User: What surface does my 80-residue minibinder cover on its target, bacterial NADH-quinone oxidoreductase subunit E?

Target: MLSQEALVEIDSEVAKYPEGQERAALLAALHIAQNECGWISVDMMTYIAGIFSLEPAKVAEVATFYTMYDLKPIGRHKISLCTNISCALRGSATITSHLQERLGIGFGETTEDGRFTLKEVECLAACGGAPAALIGTDYYENLTPQRIDEILETLD

Starting binder: SRERNRRELYEIIAMHQGKIRQLKSQRAAVQAALDAVIAAGSESADAKELKKILKFVIDSYSRQAKDRRERIAQVRQILN

Predicted structure:
């Protein structure tokens, strides 16, 4: 269910933690799986549980606790926008409106062609760079409607 | 054990329910601020922009609460 490259990366993360500290490595494994597959299915939870010699329910507990894990299929490009009041005061509302109009979708929705899913987050850890977005694993800061349009043109 | 695993999943539901209550409280506070700006009656550009921002944040809290309810539904599906 995961590539050999992902499995090597998971093994590397496991090696970083003392015996008995598998939860930290489990978080890393879920991150790696989500980055490769786009989302975390129940089958993926079972597969990861097998790697860690854990009950699938324990992996499900971790995956459902953290909202950063996507537990339903999403578009090829996940666009995450900061919508807290600090970001809104710096112009994130304008960027959000532009994206929703351009893509024809709201938050939590995926475009009909399967290209984009729009998500909101409370914090991107990119303080001072608002309006900011995370697209896949790449951060974009100081966004304008023009810059967003340019970025969207680069994504297949 | 199976019993311990099920109890932990119920605790996850309770955690998300607590976050929903927090989001509703935050939404109510921002709604009160929006109501106050409206009652002041200013037609200035700054007042109009502030109303837009407050409405945007209110809608964000509502969507975040909806997302938490969906997560609860997902946990319940795992329990069944």

Model: It covers two helical patches on the target, around A57 to F65 and I85 to T96, plus nearby loop and strand residues such as L71, T83 and E120. Binder helix 1 lies against the first patch, while helix 2 reaches across both. All structures and outcomes here are computed predictions about the interface, not measurements.

User: Binder R71, on helix 2, hydrogen-bonds to the backbone of target A63, Y66 and Y69 and rests against T64 and L71. How would binding shift with R71W?

Model: It would likely weaken relative to the start. The variant has no reliable modelled placement. Tryptophan presumably cannot reproduce arginine's spread of hydrogen bonds.

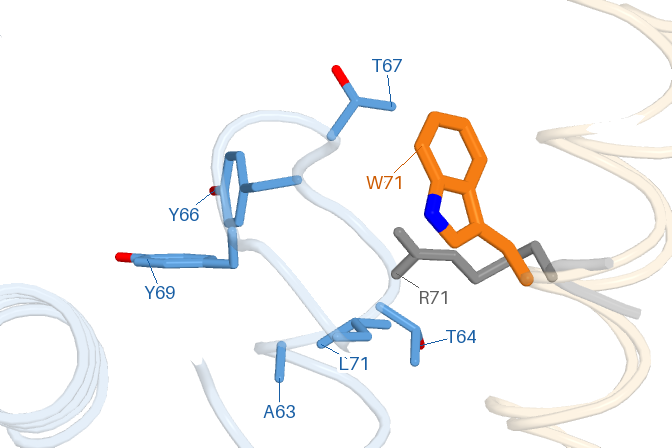
R71W near target A63, Y66 and Y69, with the old side chain gray, the new one orange and target residues blue. Throughout, dashed lines are the polar contacts of just the one model drawn; only those that persist from model to model count as bonds in the text.

User: Binder F56, on helix 2, sits against target T83, A88, A93 and T96. What happens to binding if we go with F56L?

Model: Predicted binding gets much weaker. The binder's position becomes uncertain, perhaps because leucine, though hydrophobic, lacks the broad ring that spans these small residues.

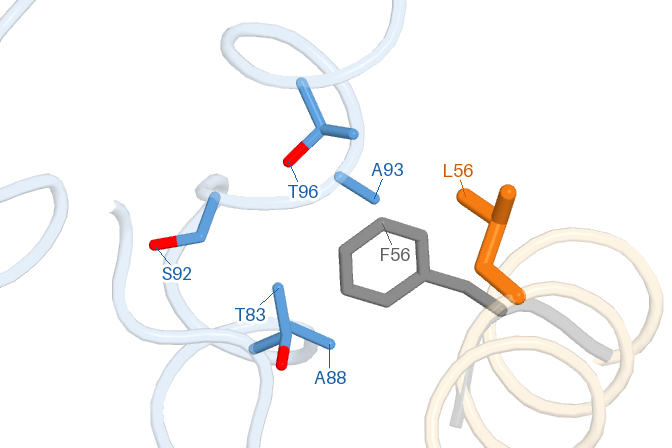
F56L beside target T83, A88, A93 and T96.

User: On helix 1, binder H16 hydrogen-bonds to the backbone of target T64. What happens to affinity when H16W is introduced?

Model: Predicted affinity holds about steady, so the start remains the best design so far. Tryptophan trades the hydrogen bond for contact with target F65 and T67, and binder K19 gains a salt bridge to target E122. The gains and loss may cancel.

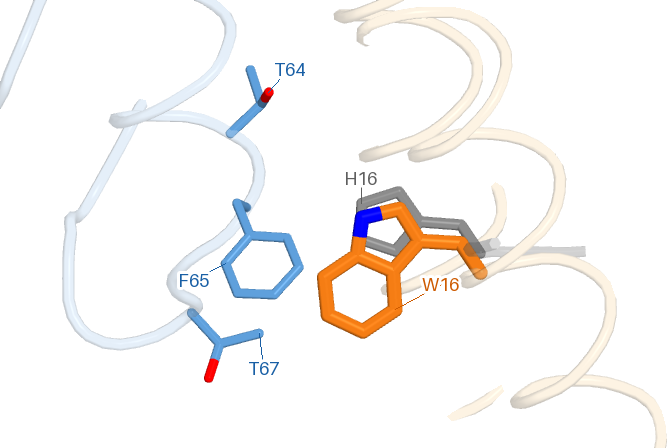
H16W beside target T64, F65 and T67.

User: So if I introduce R71E, replacing the binder arginine that bonds to the target backbone, does binding go down?

Model: Yes, it is predicted to drop, and no dependable bound arrangement emerges. Glutamate cannot donate hydrogen bonds to backbone carbonyls, which may explain the loss.

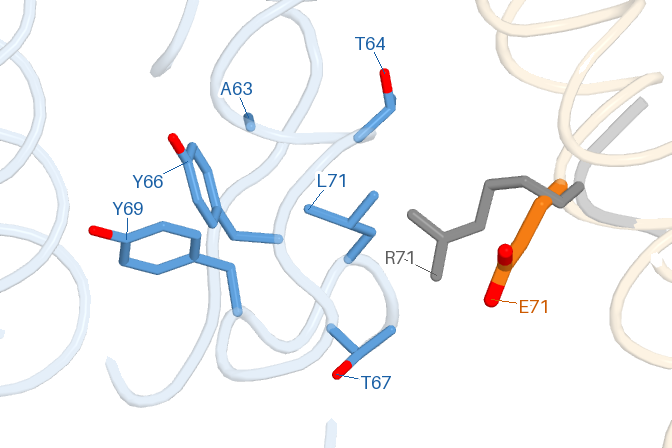
R71E near target A63, Y66 and Y69.

User: How would binding shift if the binder took on F56S, removing the ring that lies on target A88 and A93?

Model: It would likely weaken. The new contacts cannot be assigned with confidence, but small, polar serine probably leaves that patch uncovered.

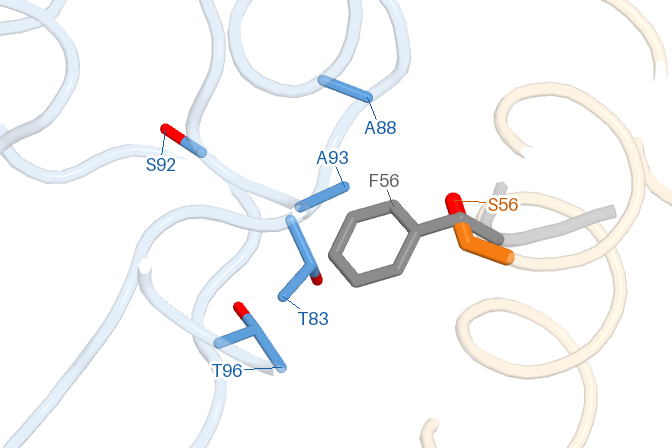
F56S beside target T83, A88, A93 and T96.

User: Binder I53, on helix 2, nestles against target A88 and L89. What happens if we go with I53Y?

Model: Binding is expected to get far weaker. No convincing docked position appears, possibly because the longer, polar-tipped tyrosine does not fit where isoleucine does.

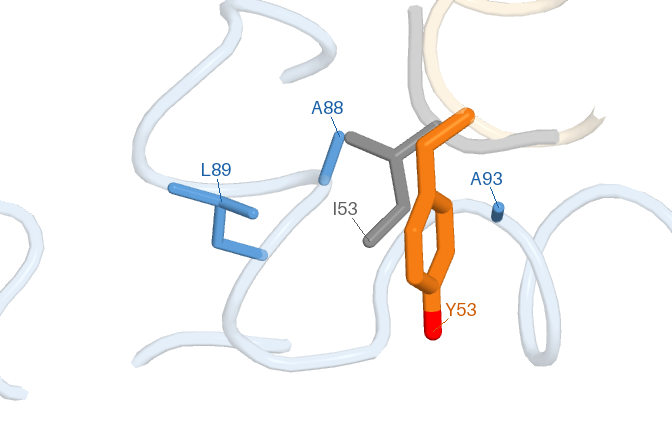
I53Y beside target A88 and L89.

User: Near the end of helix 2, binder I78 touches target A60. What happens to affinity with I78M?

Model: Predicted affinity rises sharply, making this the best design so far. Methionine keeps target A60 and also reaches V42 and P56, so its longer, flexible chain probably fills this hydrophobic patch better.

Helix 1 contacts shift too. Binder S1 hydrogen-bonds through its backbone to target E55, binder N5 trades packing on target A57 for a bond to its backbone, and binder I12 exchanges target F65 for A57. Binder E8 also no longer sits close to the like charge of target E61.

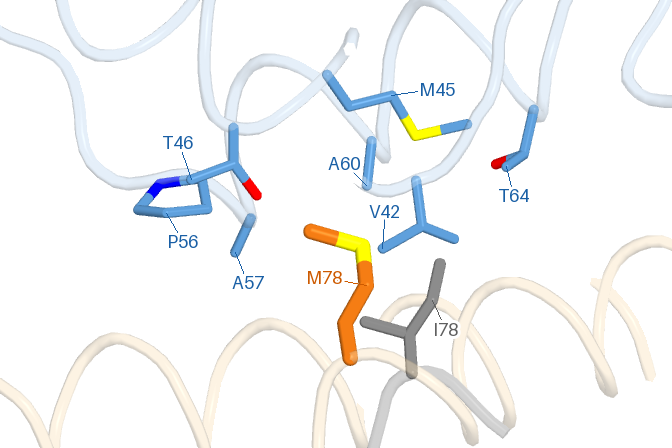
I78M beside target V42, P56 and A60.

User: With M78 kept, binder R71 bonds to the backbone of target T64 and Y66, touches T64 and L71, and lies near the positive K119. If I introduce R71Q, does binding go down?

Model: Yes, it drops steeply in the prediction. Glutamine only grazes target T64 and L71, while binder I12 and K19 lose contact with target A60 and F65, respectively. Arginine's reach and hydrogen bonds seem to outweigh any repulsion.

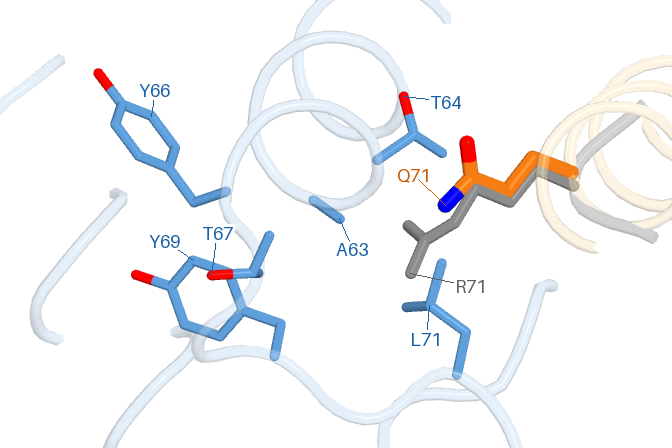
R71Q near target T64, Y66 and L71.

User: Binder I12, on helix 1, now contacts target A57, A60 and E61. How would binding shift with I12V?

Model: It would probably strengthen, and V12 joins M78 in the best design so far. Valine retains only target E61, so the contacts do not explain the gain. A smaller side chain might let the helix settle more comfortably.

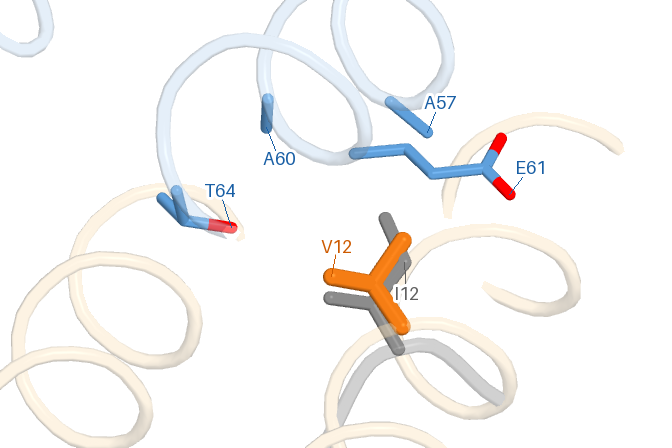
I12V beside target A57, A60 and E61.

User: Binder R63, on helix 2, lies against target F107 and forms a salt bridge with E120. What happens if we go with R63K?

Model: Modelled binding gets much weaker. Lysine keeps the charge but scarcely reaches target E120, and a new salt bridge from binder E70 to target K72 does not compensate. Arginine's longer side chain and flat tip probably let it engage F107 and E120 together.

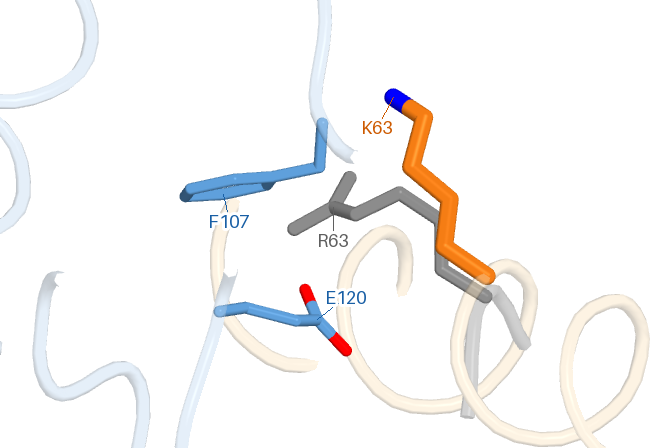
R63K beside target F107 and E120.

User: Binder S60, midway along helix 2, hydrogen-bonds to target T83 and E120. What happens to affinity when S60M is introduced?

Model: Computed affinity falls. Methionine touches target T83 but makes neither hydrogen bond, suggesting that hydrophobic bulk is a poor trade for the hydroxyl here.

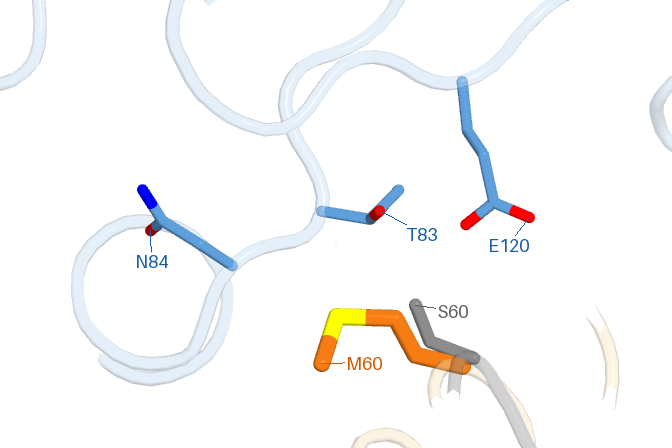
S60M beside target T83 and E120.

User: So if I replace that same hydrogen-bonding serine using S60D, does binding go down?

Model: Yes, a large drop is predicted. Aspartate keeps a bond to target T83 but puts a negative charge beside E120, probably turning attraction into repulsion. Elsewhere, binder Q74 loses its bond to the backbone of target L71, and binder E70 pairs with target K72.

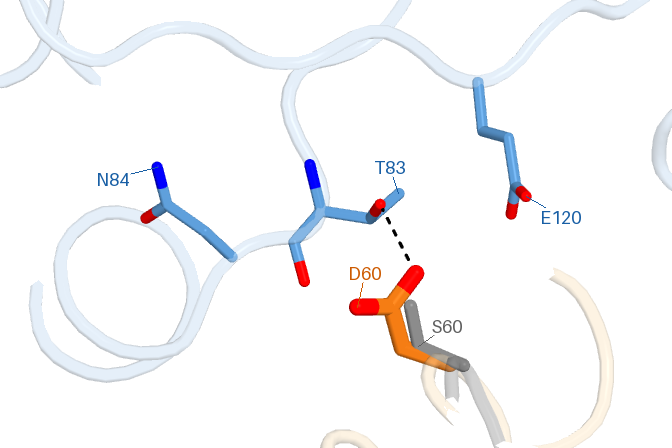
S60D beside target T83 and E120.

User: Binder F56 still covers target T83, A88, A93 and T96. How would binding shift with F56I?

Model: It would likely weaken greatly. Isoleucine just brushes target A93. Together with leucine and serine, this suggests that the ring's size and shape matter more than hydrophobicity alone.

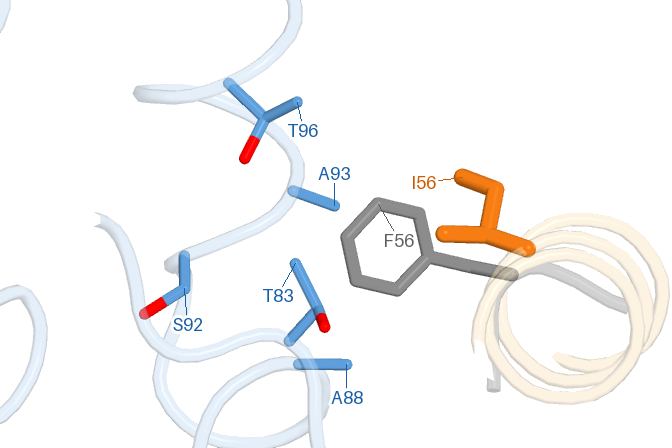
F56I beside target T83, A88, A93 and T96.

User: Binder L9, on helix 1, now rests on target A57. What happens if we go with L9F?

Model: Predicted binding gets weaker. Phenylalanine adds target P56, and binder M15 picks up target E61. However, binder S1 and N5 lose their holds on target E55 and the A57 backbone, while binder E8 comes against the similarly charged target E55. The ring may push the start of the helix out of place.

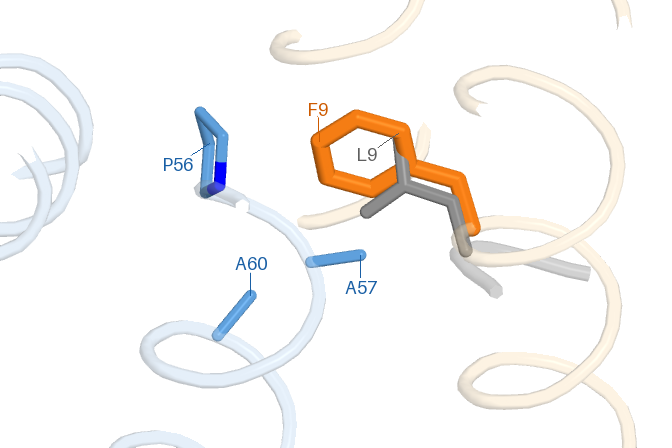
L9F beside target P56 and A57.

User: Binder Q74, on helix 2, hydrogen-bonds to the backbone of target L71. What happens to affinity with Q74I?

Model: Affinity is expected to rise, so I74 joins V12 and M78 in the best design so far. Isoleucine packs against target L71, and binder R68 gains a hydrogen bond to the backbone of target T64. A nonpolar partner plausibly suits that leucine, and the new bond may help as well.

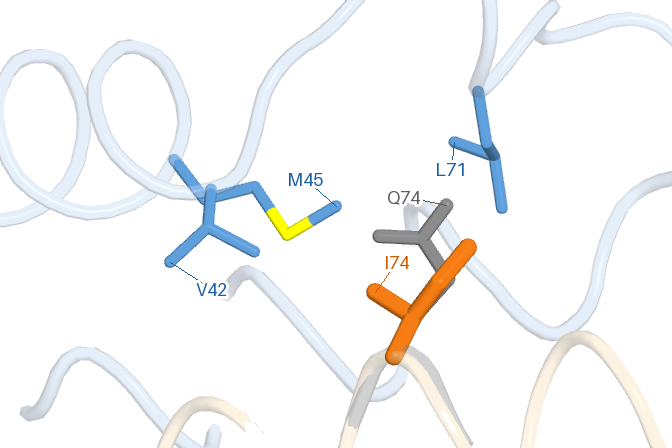
Q74I near target V42, M45 and L71.

User: Next door, binder V75 now only skims target T64. If I introduce V75I, does binding go down?

Model: No, it holds roughly steady in the prediction, and V75 stays. Isoleucine makes only glancing contact with target A60 and T64, probably too little to matter.

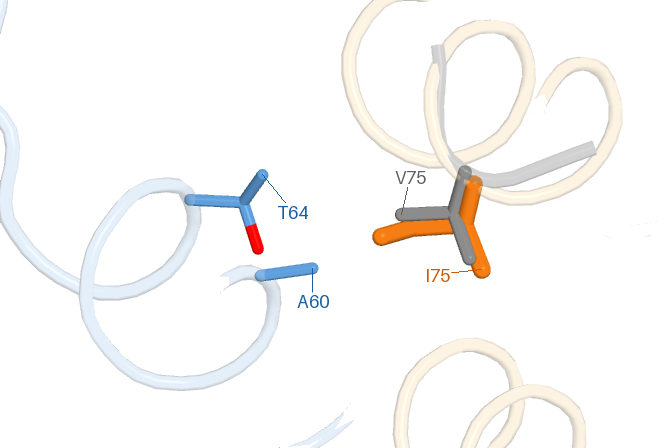
V75I near target A60 and T64.

User: Binder K66, on helix 2, has no consistent contact with the target. How would binding shift with K66D?

Model: It would probably not shift, and the substitution is not kept. Aspartate finds no lasting partner either, which likely explains why reversing the charge matters so little.

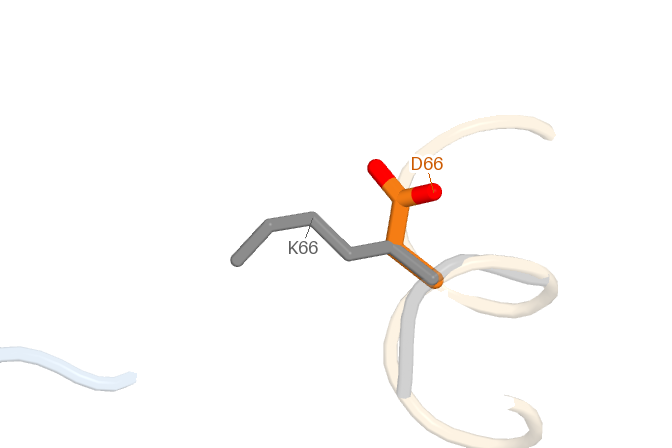
K66D, with no target residue close enough to be drawn.

User: Which design comes out best overall?

Model: The one carrying I12V, Q74I and I78M. It is predicted to bind far better than the start, with a confidently modelled interface.

Its sequence is: SRERNRRELYEVIAMHQGKIRQLKSQRAAVQAALDAVIAAGSESADAKELKKILKFVIDSYSRQAKDRRERIAIVRQMLN

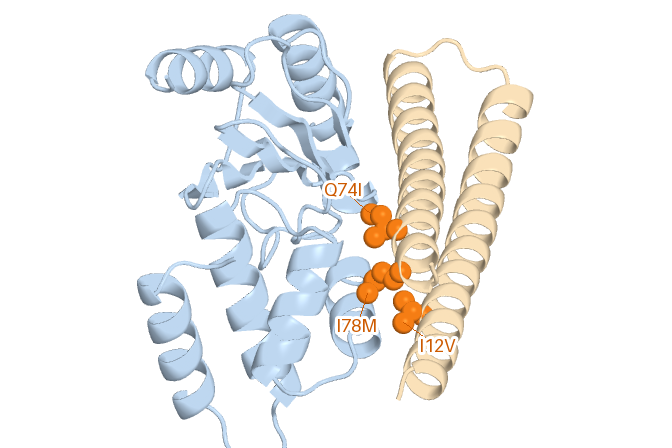
The final complex, with the target pale blue, the binder pale orange and the side chains changed by I12V, Q74I and I78M as orange spheres.

User: What does this target want from a binder?

Model: The predictions favor a helix 2 with hydrophobic contacts at both ends and precise polar contacts between them. At one end, binder I53 meets target A88 and L89, and the aromatic F56 spans target T83, A88, A93 and T96. At the other, a nonpolar I74 meets target L71, and a long, flexible M78 reaches target V42, P56 and A60.

In the middle, they favor a small hydrogen-bond donor, binder S60, facing target T83 and E120. Arginine is preferred at binder position 63, for target F107 and E120, and at 71, for the target backbone around T64 and Y66. On helix 1, modest size does better, with valine over isoleucine at 12 and leucine over phenylalanine at 9.

The predictions argue against removing the binder's ring at 56, replacing either arginine, putting large rings at 9 or 53, or placing bulk or negative charge at 60. Even a conservative change such as R63K can be costly, whereas the substitutions tried at 16, 66 and 75 make little predicted difference.